Nanobody substitutions against an archaeal cyclophilin-like domain

The target is a cyclophilin TM1367-like domain-containing protein from Archaea.

Target sequence: MMKIKIKVKDFEVEGELYEDVAPKTVSAIAKALPIKGIVNRWGDEIYFETDVVVDEEENSKKFVELGDITYWIPGRAICIFFGKTPISDDKIRPASAVNVIGKVKDWEKFKDVWDGKQLKYLKNDIFSNFYLND

Starting nanobody, the binder, numbered sequentially: DVQLVESGGGLVQAGGSLGLSCAASGTIDDRSRMGWYRQAPGKQREMVATSVGGSFTYYADSAKGRFTISRDNAKNTVYLQMNSLKPEDTAVYYCNYYYSNKDSGTASYWGQGTQVTVSS

Predicted complex (target, then binder):
């Protein structure tokens, strides 16, 4: 597993990426770190588009769990789930199947993250050296 | 509240084309998400195409290259042009309007659906 940090102006959380079950997706993301994105909110999901290109399903699921980090192929987007989306019933449903690639520990902190908030994905081991100039 | 009315569904032969429209009434946020979902009998509702603020579009793999979403913000209307239709496209097609705002919270609205039936 690859350890990462996700920074938001008001907080940061630790996460892990699953190199074993999503090797191509995790490798592509790792090569692109640090990744900066502007949030789109969709129910209790946030996502942002990236330049990371993966066209292959890896650990692909139509239902996800609280704290899941995913890659959504249609949008080339990294998503974090912290509750139900607008199409969810009893289970958390993404807009379509997603590569489930990791997990964040403190997913509840994302409930206060709205459209336009800036997020940064950082490799944990190099935290102090990869902050953006803000 | 927002009310959504889909139209344009019907019966079409495989390989044919069909245009769907969804008109929204009420106050619409220009940056909102509007899109098309479908549900076949015994299956879960799935995304077909989504337009976010008229600038970004997303397609399900099953729709890419065959379907085109477009949006007319002046008419509060979203369209789905469906070409090269297959029997697997048979479903009820639902329009969705969604917005998210720190001050207003989130809201999601669905139309009643329009039936699309593709005969082989």
């Amino acid at each position: 597993m690859m350890k990462i940090k996700i920074k938001v102006k008001d907080f940061e959380v630790e996460g892990e990426l699953y190199e074993d079950v999503a090797p191509k997706t995790v490798s592509a993301i790792a090569k692109a770190l640090p990744i900066k994105g502007i949030v789109n909110r969709w129910g209790d999901e946030i996502y942002f588009e990236t330049d990371v290109v993966v066209d292959e399903e890896e650990n692909s699921k139509k239902f996800v769990e609280l704290g899941d980090i995913t890659y959504w192929i249609p949008g080339r987007a990294i998503c974090i789930f912290f509750g139900k989306t607008p199409i969810s019933d009893d289970k958390i449903r993404p807009a379509s199947a997603v590569n489930v690639i990791g997990k964040v520990k403190d997913w509840e902190k994302f409930k206060d993250v709205w459209d336009g908030k800036q997020l940064k994905y950082l490799k944990n081991d190099i935290f102090s050296n990869f902050y953006l100039n803000d | 509240d927002v009310q959504l009315v889909e139209s344009g569904g019907g019966l079409v032969q495989a390989g044919g084309s069909l245009g769907l429209s969804c008109a929204a009434s009420g106050t619409i946020d220009d940056r909102s998400r509007m899109g098309w979902y479908r549900q076949a009998p015994g299956k879960q509702r799935e995304m077909v195409a989504t337009s976010v603020g008229g600038s970004f579009t997303y397609y399900a793999d099953s729709a890419k290259g065959r379907f085109t979403i477009s949006r007319d913000n002046a008419k509060n209307t979203v369209y789905l042009q469906m070409n090269s239709l297959k029997p697997e496209d048979t479903a009820v097609y639902y329009c969705n309007y969604y917005y998210s705002n720190k001050d207003s919270g989130t809201a999601s609205y669905w139309g009643q659906g329009t039936q699309v039936t593709v005969s082989s």

Every structure and binding outcome here is a prediction from modeled complexes, not a measurement.

1. Problem: The starting binder is the baseline. Its CDR3 residue Tyr98 rests against target Arg41, Trp42 and Pro86 and hydrogen-bonds to the Gly43 backbone, while binder Asn101 grazes target Trp114. What consequence do Tyr98 to Met and Asn101 to Tyr have for binding? Solution: Predicted binding becomes much weaker, and the baseline stays. No reliable complex emerges, so neither substitution can be singled out.

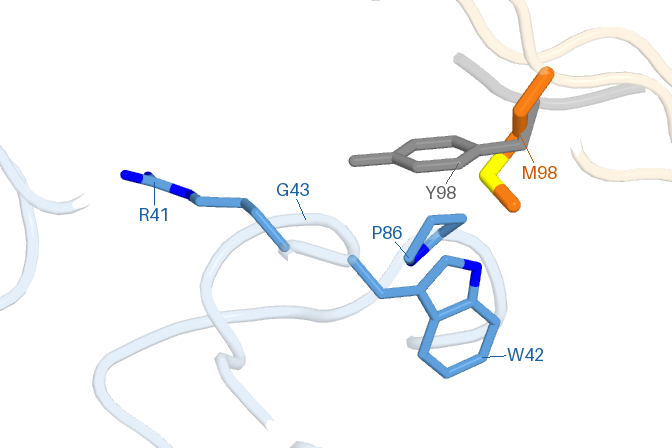
Tyr98 to Met, laid onto the baseline pose by target Trp42, Gly43 and Pro86, with the old side chain gray, the new one orange and target residues blue. Dashes in these pictures mark polar contacts in a single prediction; the text counts only contacts that most of the models share.

2. Problem: Binder Ser55 (CDR2) has no regular partner, and Thr106 (CDR3) lies against target Trp114. Do Ser55 to Arg and Thr106 to Asn reduce binding? Solution: No, they are predicted to increase it, and this variant becomes the baseline. Arg55 remains unengaged, but Asn106 meets target Gly43 and hydrogen-bonds to its backbone. The longer amide reaching that backbone plausibly explains the gain.

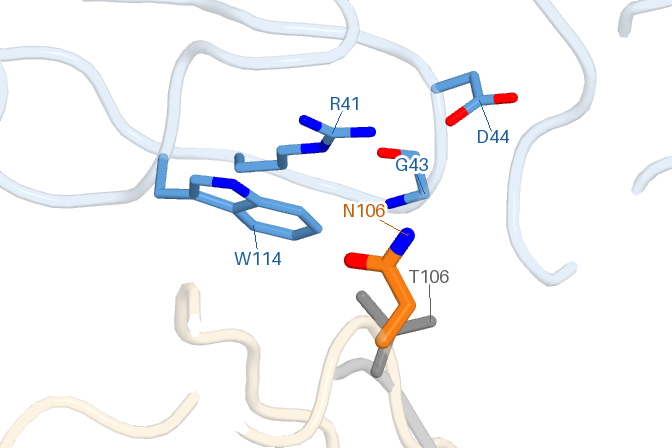
Thr106 to Asn near target Gly43 and Trp114.

3. Problem: Binder Arg31 (CDR1) brushes target Asp115. Binder Tyr58 (CDR2) contacts target Tyr47, Trp72, Pro74 and Gly75 and hydrogen-bonds to Glu49. Estimate whether Arg31 to Ile with Tyr58 to Val improves, impairs or maintains binding. Solution: It likely impairs predicted binding severely, and no dependable pose is found. Valine lacks tyrosine's broad ring and hydroxyl, making position 58 the likelier cause.

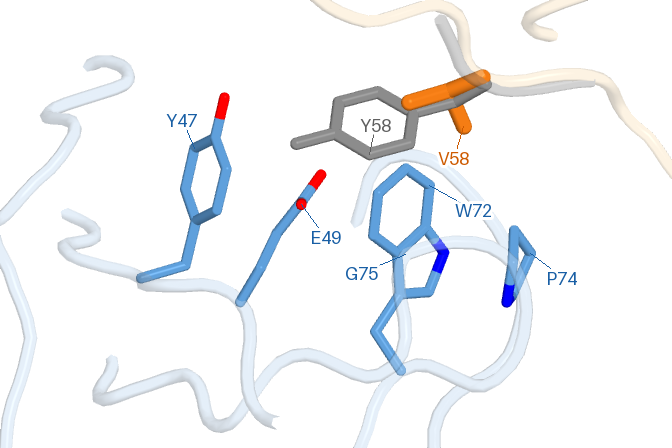
Tyr58 to Val, laid onto the baseline pose by target Glu49, Trp72 and Pro74.

4. Problem: Binder Ser100 (CDR3) sits against target Arg41 and Trp114 and hydrogen-bonds to Asp115, which binder Arg31 skims. Would Arg31 to Asn and Ser100 to Asp be worth keeping? Solution: No, predicted binding declines sharply, and the placement becomes uncertain. Removing a positive charge and adding a negative one near target Asp115 may cause repulsion.

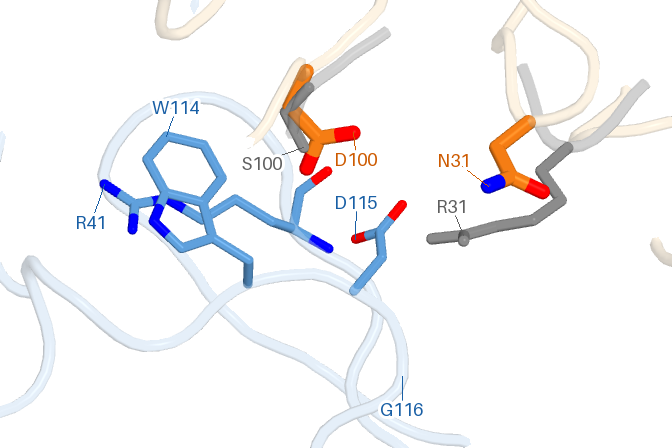
Ser100 to Asp and Arg31 to Asn, with target Arg41, Trp114 and Asp115.

5. Problem: Binder Arg33 (CDR1) leans on target Trp42 and hydrogen-bonds to Tyr47, while binder Gly54 (CDR2) makes no lasting contact. What consequence do Arg33 to Ala and Gly54 to Glu have? Solution: Modeled binding becomes much weaker. Neither new residue engages the target. The lost arginine contacts may matter, but so may replacing glycine, which permits unusual loop turns.

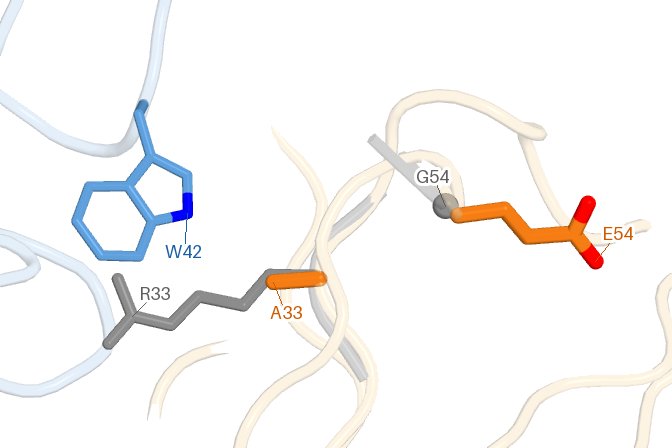
Arg33 to Ala and Gly54 to Glu near target Trp42, with the old binder laid onto the new pose.

6. Problem: In binder CDR2, Val52 only just reaches target Asn40 and Tyr47, and Phe56 rests on target Glu49. Do Val52 to Phe and Phe56 to Ile reduce binding? Solution: No, predicted binding increases greatly, and both enter the baseline. The binder shifts. Phe52 nestles among target Trp42, Tyr47, Trp72 and Ala95, with a backbone hydrogen bond to Tyr47, and Ile56 contacts target Tyr47, Glu49 and Trp72. Binder Arg31 gains target Ile38 and Asn40, while framework contacts with target Arg93 disappear. Together the substitutions probably fill the aromatic patch better.

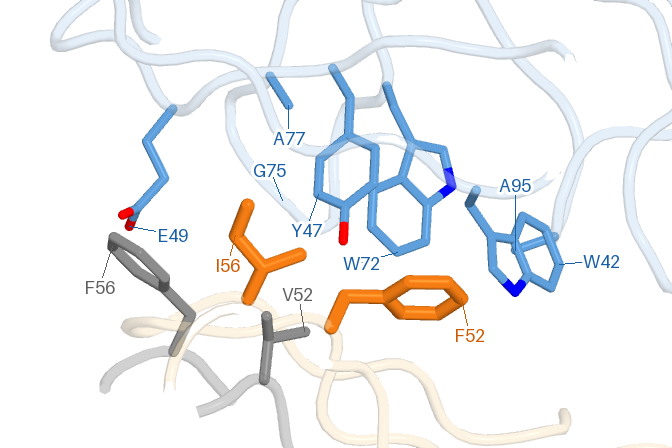
Phe56 to Ile and Val52 to Phe among target Trp42, Tyr47, Glu49 and Trp72.

7. Problem: Binder Tyr58 now lies on target Trp72, Ala95 and Ser96, and binder Asp30 (CDR1) has no consistent partner. Estimate the effect of Asp30 to Ser with Tyr58 to Val. Solution: It likely impairs predicted binding. Ser30 stays free, Val58 misses target Ser96, and a salt bridge from binder Arg55 to target Glu49 is lost. Valine seems too small to cover this surface.

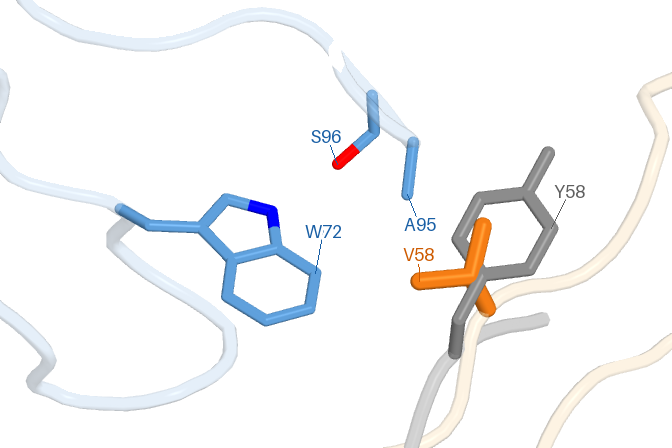
Tyr58 to Val beside target Trp72, Ala95 and Ser96.

8. Problem: Binder Ile56 contacts target Tyr47, Glu49 and Trp72, and binder Asn106 bonds to the target's Gly43 backbone. If Ile56 to Asn and Asn106 to His were adopted, would they be worth keeping? Solution: No, computed binding declines. Asn56 trades its packing for a hydrogen bond to target Glu49, and His106 touches target Gly43 and Trp114 without the backbone bond. The pose moves and CDR1 contacts drop away. The new polar bond apparently cannot repay these losses.

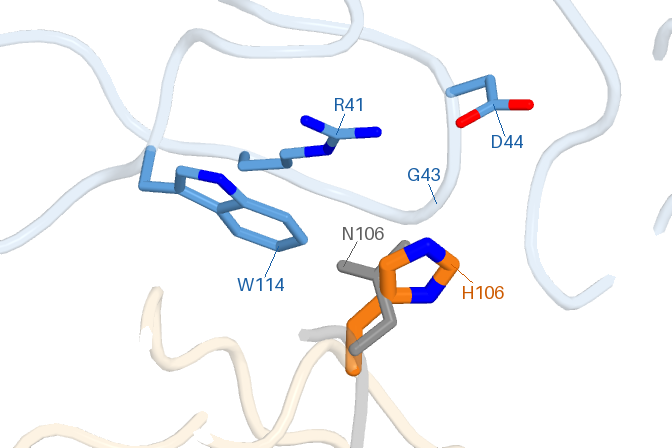
Asn106 to His near target Gly43 and Trp114.

9. Problem: Binder Arg33 now bonds to the target's Arg41 backbone, touches Trp42 and Tyr47, and forms a salt bridge with Asp115. Binder Asn106 holds target Gly43. What follows from Arg33 to Tyr and Asn106 to Ala? Solution: Predicted binding becomes far weaker. Tyr33 keeps all but the salt bridge, Ala106 loses touch, and the binder shifts, loosening CDR2 from target Tyr47. The missing Gly43 bond or the bulky ring may be responsible.

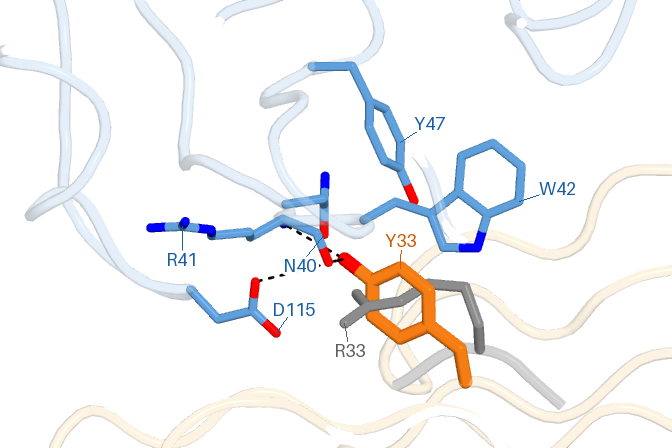
Arg33 to Tyr by target Arg41, Trp42, Tyr47 and Asp115.

10. Problem: Binder Ile56 fits against target Tyr47, Glu49 and Trp72. Binder Tyr98 touches target Trp42 and Pro86 and bonds to the Gly43 backbone. Do Ile56 to Phe and Tyr98 to Trp reduce binding? Solution: Yes, the predicted reduction is large. Phe56 retains only target Glu49, Trp98 retains only target Trp42, and CDR1 contacts are lost. These larger side chains touch less, suggesting that fit matters more than size.

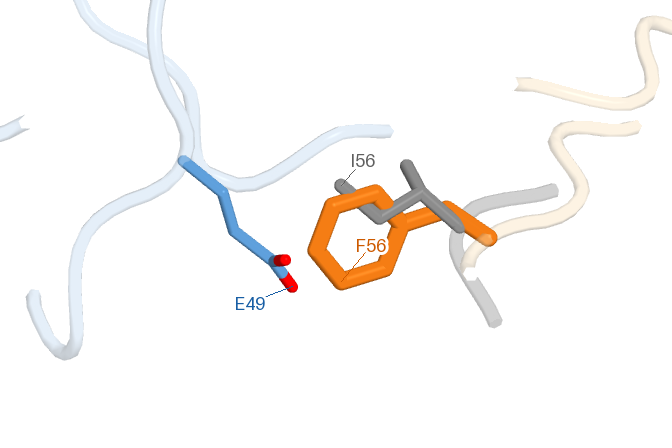
Ile56 to Phe by target Glu49, with the old binder laid onto the new pose.

11. Problem: Binder Arg55 pairs with target Glu49, and binder Ser100 tucks against target Trp114 while hydrogen-bonding to Arg41 and Asp115. Estimate the effect of Arg55 to Tyr with Ser100 to His. Solution: It likely impairs modeled binding heavily, leaving no trustworthy pose. Tyrosine cannot form the salt bridge, and histidine may crowd a site suited to serine.

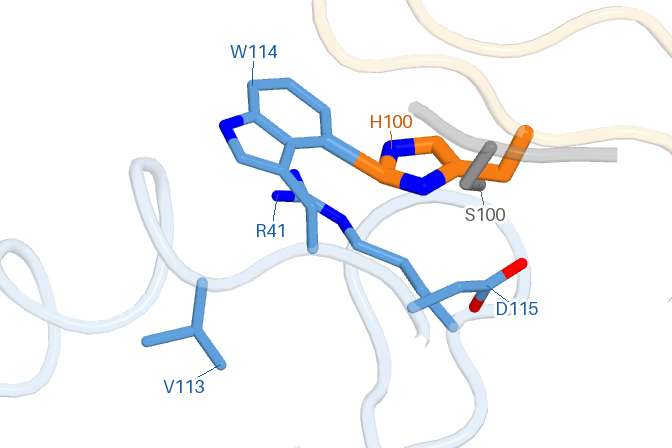
Ser100 to His near target Arg41, Trp114 and Asp115.

12. Problem: Binder Phe52 sits among target Trp42, Tyr47, Trp72 and Ala95, and binder Tyr58 covers target Trp72, Ala95 and Ser96. Would Phe52 to Asn and Tyr58 to His be worth keeping? Solution: No, predicted binding falls steeply. In a shifted pose, Asn52 offers only a hydrogen bond to target Tyr47, and His58 meets target Trp72, Pro74 and Gly75. Smaller, more polar side chains probably leave the aromatic patch poorly filled.

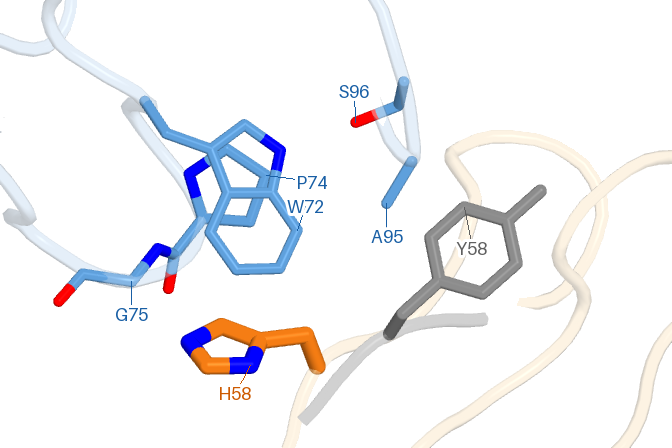
Tyr58 to His with target Trp72, Pro74, Gly75 and Ala95.

13. Problem: Binder Arg33 engages target Arg41, Trp42, Tyr47 and Asp115, and binder Tyr98 engages target Trp42, Gly43 and Pro86. What consequence do Arg33 to Pro and Tyr98 to Ile have? Solution: Essentially none; predicted binding is about unchanged, and the baseline stays. Pro33 keeps only target Trp42, Ile98 keeps only target Pro86, and binder Ser100 loses backbone hydrogen bonds. The contacts do not explain this tolerance, but neither original residue appears indispensable.

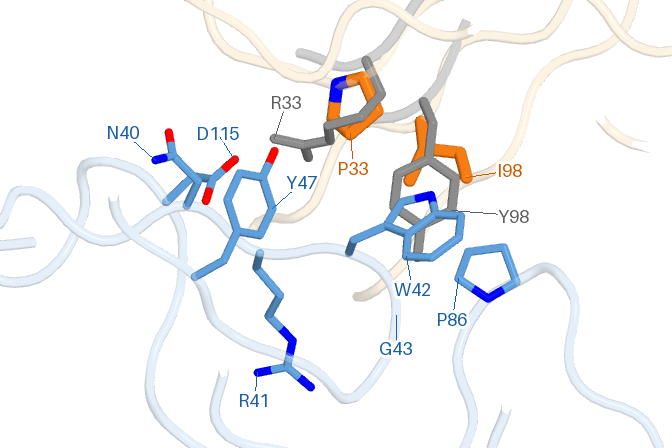
Arg33 to Pro and Tyr98 to Ile around target Trp42, Gly43 and Pro86.

14. Problem: Binder Arg55 forms its salt bridge with target Glu49, and binder Asn101 skims target Trp114. Do Arg55 to Tyr and Asn101 to Met reduce binding? Solution: Yes, they are predicted to reduce it. Tyr55 hardly reaches target Glu49, Met101 finds target Leu119, and binder Asn106 loses its bond to target Gly43. The added nonpolar contact seemingly fails to offset the polar losses.

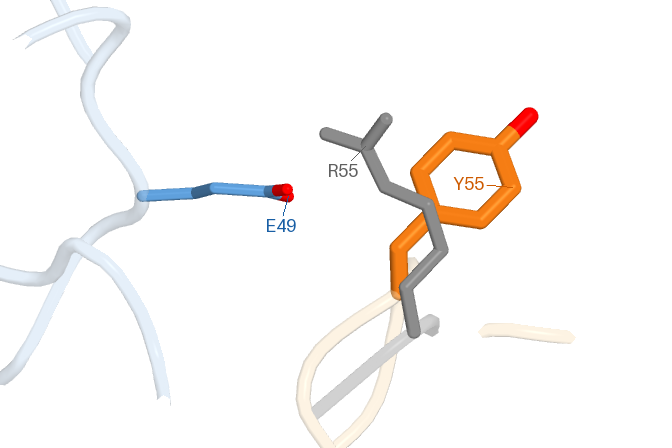
Arg55 to Tyr beside target Glu49.

15. Problem: Binder Tyr58 covers target Trp72, Ala95 and Ser96, and binder Gly105 (CDR3) grazes target Trp114. Estimate the effect of Tyr58 to Phe with Gly105 to Arg. Solution: It likely impairs predicted binding. Phe58 keeps the same partners and Arg105 settles on target Trp114, but binder Ser100 and Asn106 lose hydrogen bonds. Replacing glycine may distort CDR3, though the missing hydroxyl could also count.

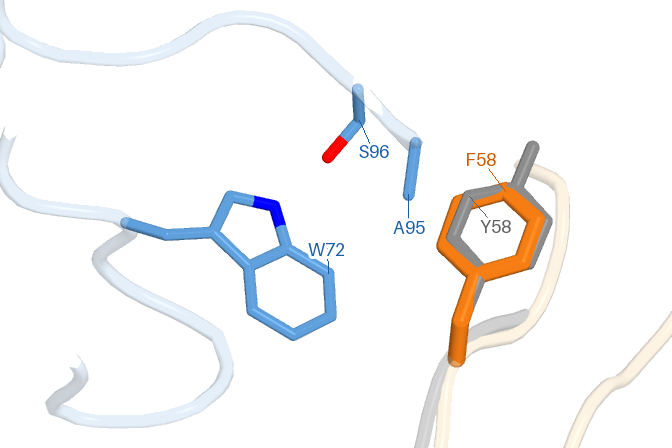
Tyr58 to Phe against target Trp72, Ala95 and Ser96.

16. Problem: Binder Phe52 fills the space among target Trp42, Tyr47, Trp72 and Ala95, while binder Gly54 brushes target Glu49. Would Phe52 to Met and Gly54 to Arg be worth keeping? Solution: No, computed binding declines greatly. Met52 keeps the aromatic partners but misses target Ala95, Arg54 finds no partner, and the salt bridges to target Glu49 and Asp115 vanish. Flexible methionine may fit less well than a ring, or the loop may need its glycine.

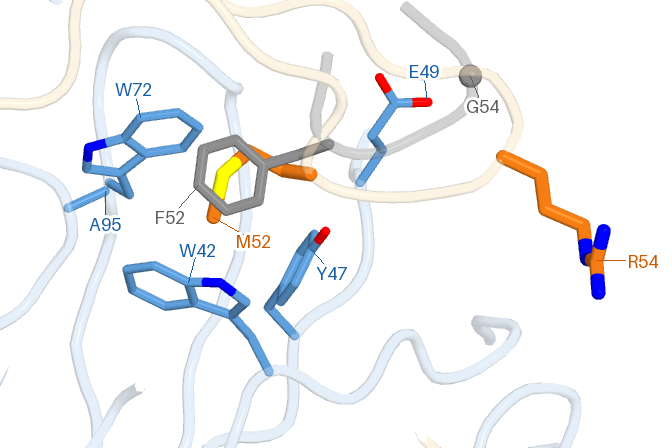
Phe52 to Met and Gly54 to Arg near target Trp42, Tyr47, Glu49 and Trp72.

17. Problem: Binder Tyr58 rests on target Trp72, Ala95 and Ser96, and binder Ser100 on target Arg41, Trp114 and Asp115. What consequence do Tyr58 to Arg and Ser100 to Arg have? Solution: Predicted binding becomes much weaker, with no credible complex. Aspartate, histidine and arginine at position 100 all accompany this result, suggesting a limit on size, although each comes with another substitution.

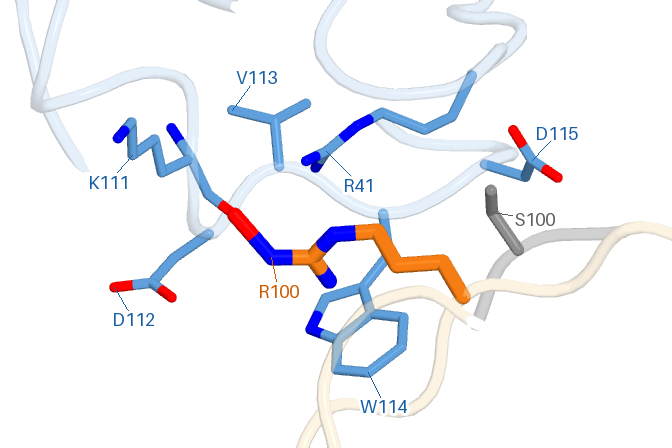
Ser100 to Arg near target Arg41, Trp114 and Asp115.

18. Problem: Binder Asp29 (CDR1) lies near the like-charged target Asp115, and binder Lys102 (CDR3) rests on target Trp114. Do Asp29 to Arg and Lys102 to Glu reduce binding? Solution: No, predicted binding increases, and the variant becomes the baseline. Arg29 makes no stable contact, and Glu102 still rests on target Trp114. Binder Ser100 gains hydrogen bonds to target Asp115 while losing its bond to target Arg41. Relief of charge repulsion is a plausible cause.

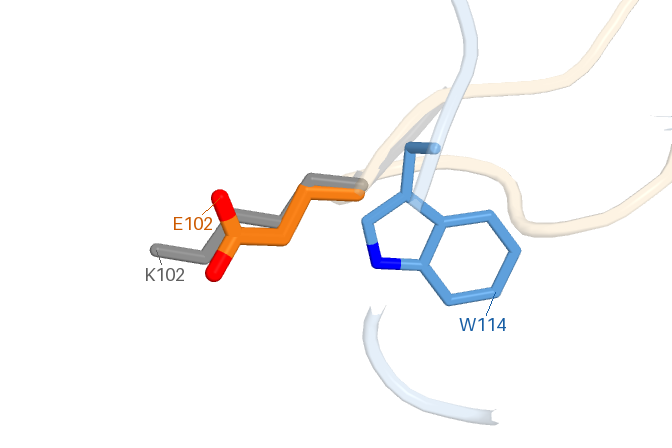
Lys102 to Glu against target Trp114.

This variant is the best overall, with a confidently modeled interface and predicted binding far better than the start. It carries Asp29 to Arg, Val52 to Phe, Ser55 to Arg, Phe56 to Ile, Lys102 to Glu and Thr106 to Asn.

Final sequence: DVQLVESGGGLVQAGGSLGLSCAASGTIRDRSRMGWYRQAPGKQREMVATSFGGRITYYADSAKGRFTISRDNAKNTVYLQMNSLKPEDTAVYYCNYYYSNEDSGNASYWGQGTQVTVSS

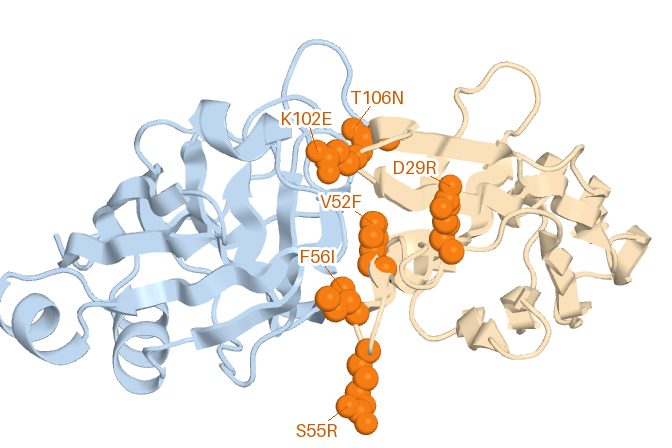
The final complex, with the target pale blue, the binder pale orange and side chains that differ from the start as orange spheres.

Because substitutions come in pairs, single-position preferences are inferences. The predictions favor covering target Trp42, Tyr47, Trp72 and Ala95 with a phenyl ring at binder position 52, a branched nonpolar side chain at 56 and tyrosine at 58, with Arg55 beside target Glu49. At the polar edge, they favor a small serine at binder position 100 against target Asp115, and an amide at 106 reaching the target's Gly43 backbone. Binder Arg31, Arg33 and Tyr98 add contacts along target Ile38 to Gly43, though the last two can be exchanged together for proline and isoleucine. The predictions disfavor negative charge near target Asp115, larger residues at binder position 100, polar replacements in the CDR2 packing cluster, and loss of binder Gly54 or Gly105.